# Changing a helical minibinder against a DksA/TraR zinc finger protein

The target was a bacterial zinc finger DksA/TraR C4-type domain-containing protein.

Target sequence: MNVDLTHFQDRIETELMRLNESLAQATTDSGAVILDQSSVGRLSRMDAMQQQAMAQGMRERLLLDKRRLQFALARIEAGTFGQCCQCDADIGVERLEIDPSAVFCFDCMVERGKE

Starting binder: KKKKKKKKLKKKFEYFRRRYRRAAQRLFDRFYYNGDPDALSQYLEVTRRFRRIARRFLRELQQ

Co-folded model of the target and the binder:
Amino acid sequence: MNVDLTHFQDRIETELMRLNESLAQATTDSGAVILDQSSVGRLSRMDAMQQQAMAQGMRERLLLDKRRLQFALARIEAGTFGQCCQCDADIGVERLEIDPSAVFCFDCMVERGKE
Amino acid sequence: KKKKKKKKLKKKFEYFRRRYRRAAQRLFDRFYYNGDPDALSQYLEVTRRFRRIARRFLRELQQ
Repeated sequence: MNVDLTHFQDRIETELMRLNESLAQATTDSGAVILDQSSVGRLSRMDAMQQQAMAQGMRERLLLDKRRLQFALARIEAGTFGQCCQCDADIGVERLEIDPSAVFCFDCMVERGKE
Repeated sequence: KKKKKKKKLKKKFEYFRRRYRRAAQRLFDRFYYNGDPDALSQYLEVTRRFRRIARRFLRELQQ
């Protein structure tokens, strides 16, 4: 269990910077679409509603991703990074290289996905 | 005689470890699904407390 915490901390902080930029853009896009209520036709109104729904879904996804990364950073600070939150098994460096925000081992992740 | 004492100590430590993990999981769920920022702070505090307890247990097991 030799996990390079500096390596993973740097990756997580970089991903958080990218997420914060994407969140700022998603907020701007949501506001800009609503400005023209005098737009032409029903098709323009339907397109605006669909675009707003897509932007809302994207924003919610980005917020969940941000929370996972924030939690991973907290676990590095607390010294529990790399251990499953549910069963305390090692998550594994190979999995953490793919997804440093992972908080469940493979078995627990499968069990939670079935519910 | 000393074997039995260490086995009992390990069992006690595992009890605290399981209780910690249940609390930590509940705090993760509150933070992740509900966006509760207090849950993140509480997770850090509970984790620091448990690490203190775990360090004492490991020292006693090595002596």

All structures here came from models, and all effects on binding were predicted from those structures rather than measured.

## The first helix and its surroundings

The first candidate carried R17K, and its predicted binding was stronger than the starting design's. Arg17, in the binder's first helix, had formed a salt bridge with target Asp88, and lysine kept it. Both suit an acidic partner, so the contacts did not explain the gain. This candidate became the parent, the best design so far and the basis for further changes.

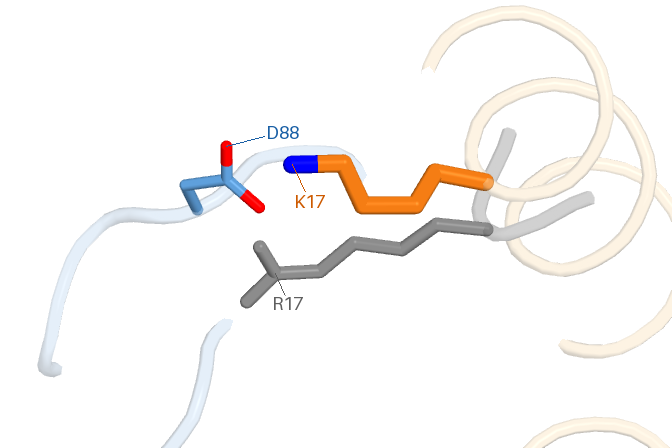
R17K beside target Asp88, with the old side chain in gray, the new one in orange and target residues in blue. Dashes in these pictures mark polar contacts in a single prediction; the text follows the consensus of the predictions, so the two can differ.

With A24G, L40Q and R51I together, there was reason to expect far weaker binding. The model could not place this binder reliably. In the parent, Leu40 of the second helix had rested against target Phe71, while Ala24 grazed Phe71 and Cys85, and Arg51 grazed Ala78 and Gly79. Glycine can loosen a helix and glutamine is a polar substitute for leucine, but no single change could be blamed.

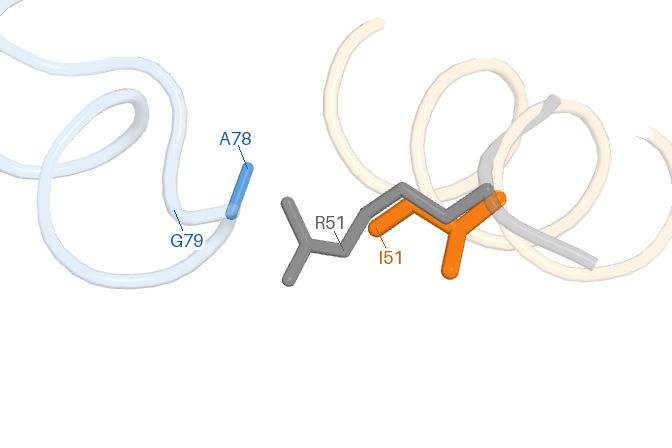
R51I near target Ala78 and Gly79, with the candidate laid onto the parent's pose.

Once F28M was in the sequence, predicted affinity was lower. Methionine met the same hydrophobic target residues as Phe28 had: Phe71, Val103 and Phe104. Binder Gln25 even gained a hydrogen bond to the backbone of Cys85, and binder Tyr32 reached Phe71. A flexible chain may have fitted this patch less well than a flat ring.

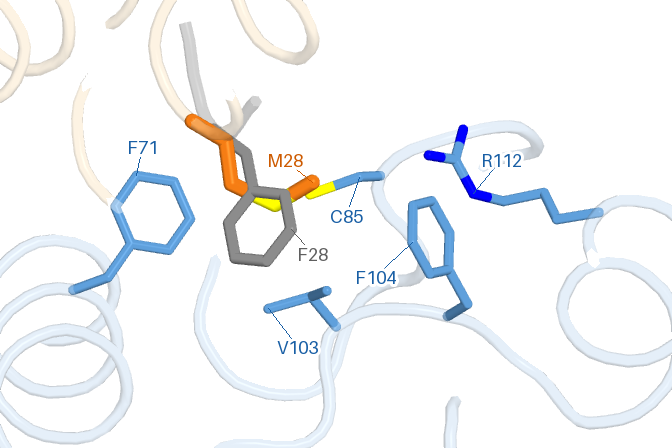
F28M among target Phe71, Val103 and Phe104.

The K17W candidate's predicted engagement with the target faded sharply, leaving no dependable pose. Tryptophan could not replace the lysine's salt bridge to target Asp88, and its bulk may also have been hard to accommodate.

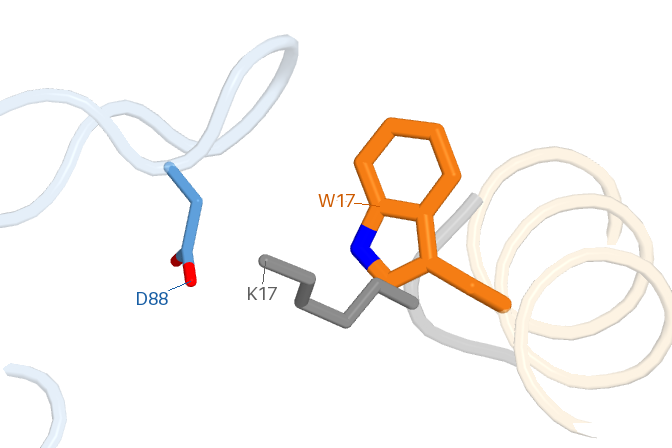
K17W beside target Asp88.

For L27D, F28S and L40G together, modelled binding was far weaker than the parent's, and the binder's placement was uncertain. All three original side chains had touched target Phe71, Leu27 only lightly. Replacing them with charged or tiny residues probably stripped away its hydrophobic cover.

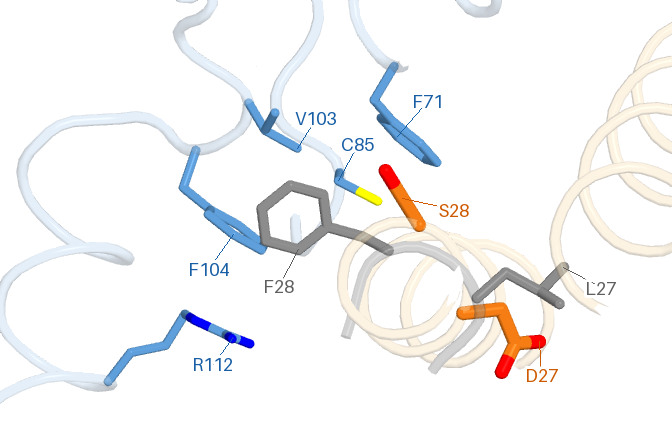
F28S and L27D near target Phe71, Val103 and Phe104, with the candidate laid onto the parent's pose.

There was reason to expect that Q25I strengthened binding. Gln25 had lain against target Gln86 and Phe104, whereas isoleucine lay against Cys85 and Gln86. A compact, nonpolar side chain plausibly fitted this loop without burying a polar amide. This candidate became the parent.

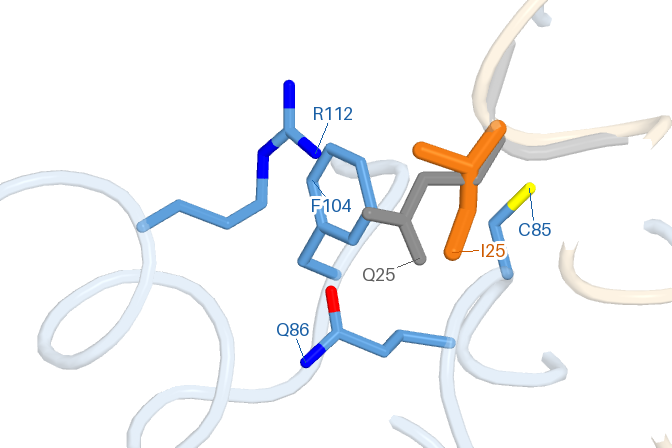
Q25I near target Cys85, Gln86 and Phe104.

Once Y20F, I25Q and F28L were combined, predicted affinity was far lower and no convincing complex emerged. Tyr20 had only brushed target Thr80. The other changes undid the gain at position 25 and removed the ring facing Phe71, Val103 and Phe104. Gln25 had supported a pose before, so that reversal alone seemed an insufficient explanation.

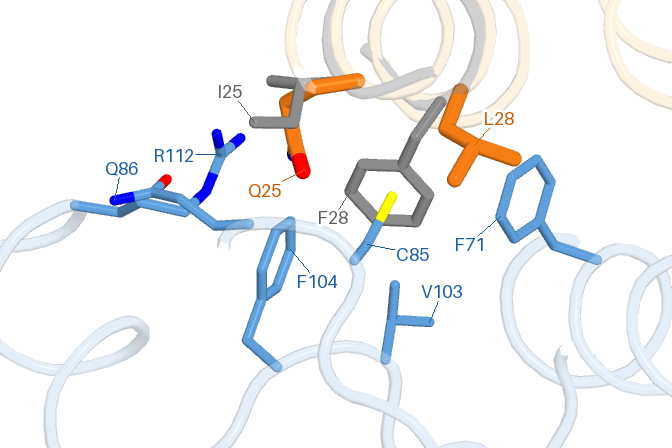
F28L and I25Q near target Phe71, Cys85, Gln86, Val103 and Phe104, with the candidate laid onto the parent's pose.

With F28S alone, modelled engagement fell steeply, again without a trustworthy pose. Small, polar serine presumably left target Phe71, Val103 and Phe104 uncovered. This change might therefore have been enough to account for the earlier result with L27D and L40G.

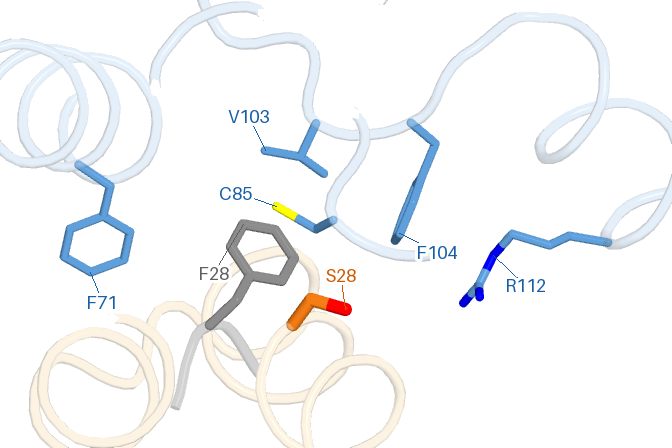
F28S near target Phe71, Val103 and Phe104.

## Along the two helices

T47S and the parent were about equivalent in predicted binding. Thr47, in the second helix, had sat against target Ala78, while serine, a methyl group smaller, only skimmed it. That contact apparently contributed little, and the parent kept threonine.

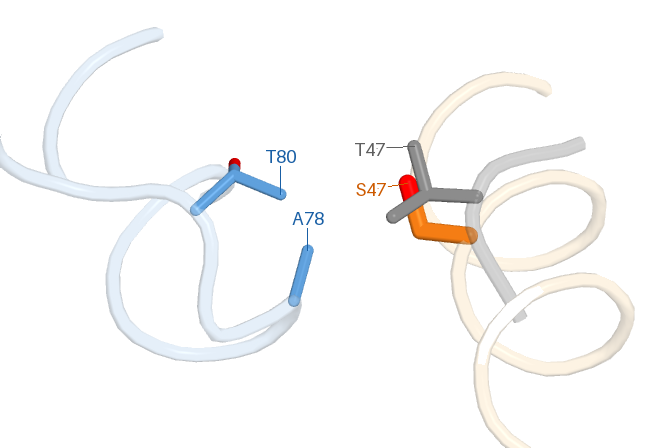
T47S near target Ala78 and Thr80.

Together, R21N, D29R and Y32V gave reason to expect stronger binding. Arg21 had contacted target Gln86 and Cys87 and formed a salt bridge with Asp88; asparagine instead hydrogen-bonded to the backbone of Gln86. Reversing the charge at position 29 exchanged a salt bridge with target Arg112 for one with Glu115, though it left two arginines close together.

Val32 kept the tyrosine's backbone hydrogen bond with target Arg67 and nestled against Arg67 and Arg68, while binder Tyr33 took over the contact with Leu64. Target Phe104 now met Ile25 instead of Phe28. The gain could not be assigned to any one change, and all three passed into the new parent.

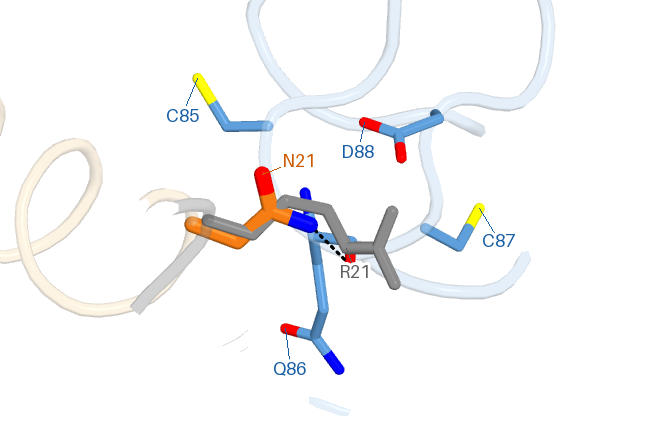
R21N beside target Cys85, Gln86, Cys87 and Asp88.

Once N21W, I25M and Y43W were added, computed affinity was far lower. Trp21 lay against target Cys85 and Gln86 but lost the asparagine's hydrogen bond. Met25 gave up those same two residues, keeping only Phe104. In the second helix, Trp43 retained the tyrosine's contacts with Phe71, Ala74 and Arg75 and reached Ala78, but lost its hydrogen bonds to Arg75 and Thr80. Extra bulk seemed a poor trade for these polar contacts.

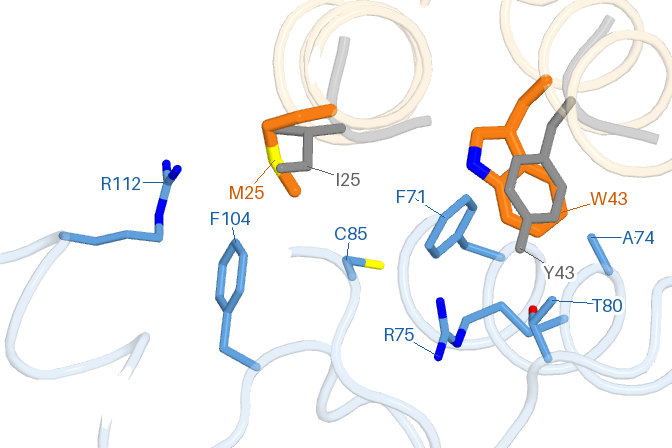
Y43W and I25M near target Phe71, Arg75, Thr80, Cys85 and Phe104.

Y43W alone likely reduced engagement in the model, though less severely. The hydrogen bonds to target Arg75 and Thr80 again disappeared, and other contacts shifted: binder Ile25 left Cys85, while binder Arg48 gained a salt bridge with Glu77. The result suggested that tyrosine's hydroxyl mattered, and that the changes at 21 and 25 had added to the previous loss.

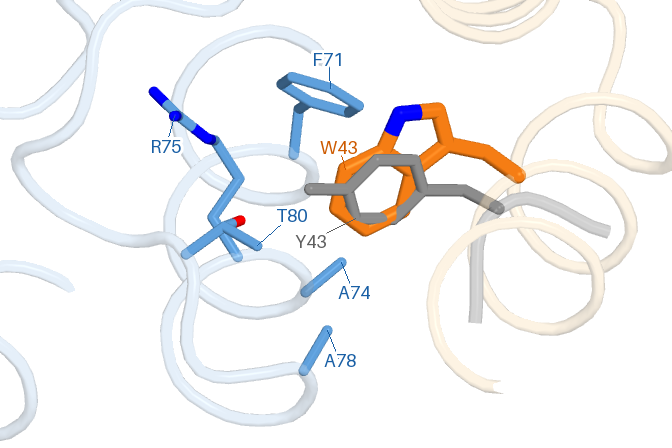
Y43W among target Phe71, Ala74, Arg75, Ala78 and Thr80.

## On and off the contact surface

Against the parent, K2L was roughly equivalent in modelled binding and was not kept. Neither lysine nor leucine made lasting contact with the target from the start of the first helix.

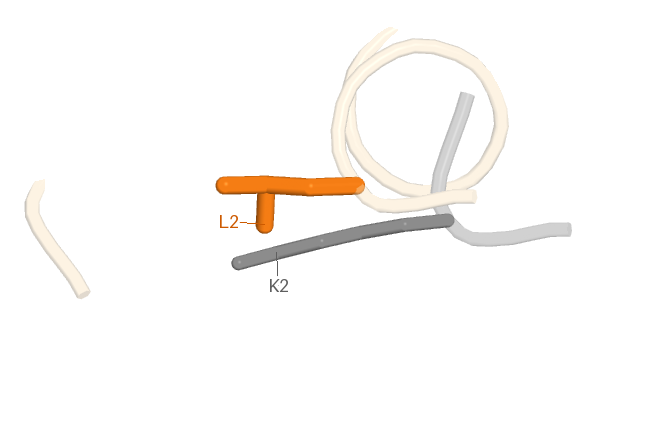
K2L, with no target residue close enough to be drawn.

There was reason to expect that F28H left binding about the same. Histidine met target Phe71 and Val103 just as phenylalanine did in this parent. Nearby, binder Phe31 gained a backbone hydrogen bond with Arg67, while Val32 stopped resting against that residue. Although more polar, histidine is also a flat ring, suggesting that shape mattered here. The parent kept Phe28.

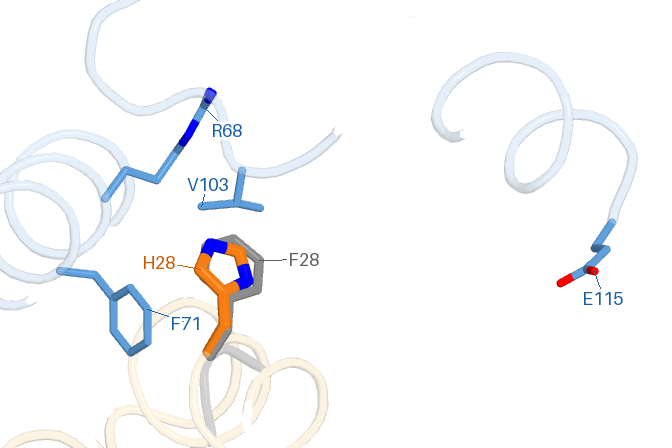
F28H near target Arg68, Phe71, Val103 and Glu115.

Once A23V was in the sequence, predicted affinity was essentially unchanged, so the parent stood. Neither residue at this first-helix position touched the target consistently, leaving the added hydrophobic bulk without a partner.

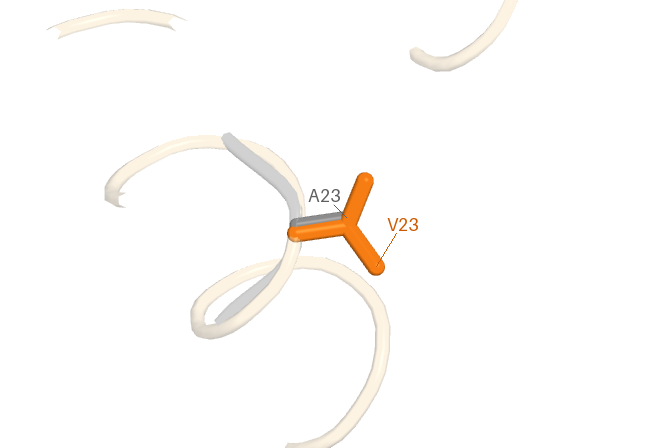
A23V, with no target residue close enough to be drawn.

The Y43I candidate's predicted engagement dropped greatly, and no reliable pose was found. Isoleucine offered neither a ring to lie against target Phe71, Ala74 and Arg75 nor a hydroxyl for Arg75 and Thr80. Its larger penalty compared with tryptophan suggested that both features counted.

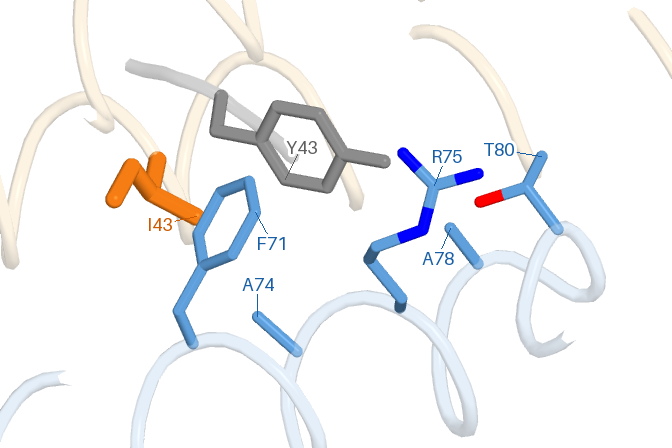
Y43I near target Phe71, Ala74, Arg75, Ala78 and Thr80.

## What the target's surface favored

The best design carried R17K, R21N, Q25I, D29R and Y32V. Its interface was modelled with confidence, and its predicted binding was far stronger than the starting design's.

Final binder: KKKKKKKKLKKKFEYFKRRYNRAAIRLFRRFVYNGDPDALSQYLEVTRRFRRIARRFLRELQQ

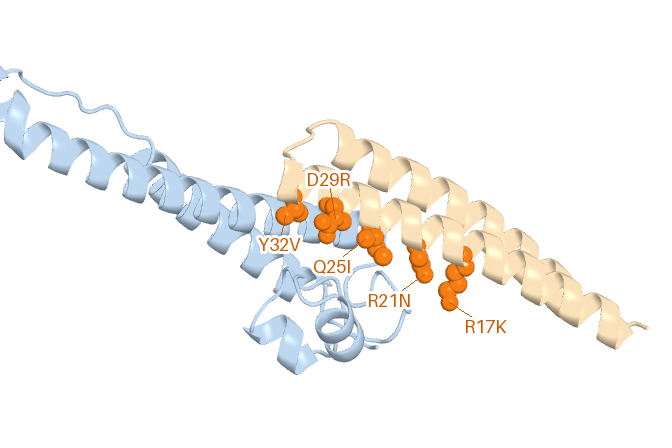
The whole final complex, with the target in pale blue, the binder in pale orange and side chains that differ from the start as orange spheres.

The predictions favored a largely hydrophobic core around target Phe71, formed by binder Phe28, Phe31, Leu40 and Tyr43, although Phe31 was never varied and Leu40 never alone. Position 28 did best with a flat ring, phenylalanine or histidine. Position 43 did best with tyrosine, which combined a ring with hydrogen bonds to target Arg75 and Thr80.

Around that core, they favored a positive charge at 17, preferably lysine, facing target Asp88, and isoleucine at 25 against Cys85, Gln86 and Phe104. Asn21, Arg29 and Val32 were supported only as a set. The changes tried at 2, 23 and 47 made little difference. The predictions argued against tryptophan at 17, methionine or serine at 28, and tryptophan or isoleucine at 43.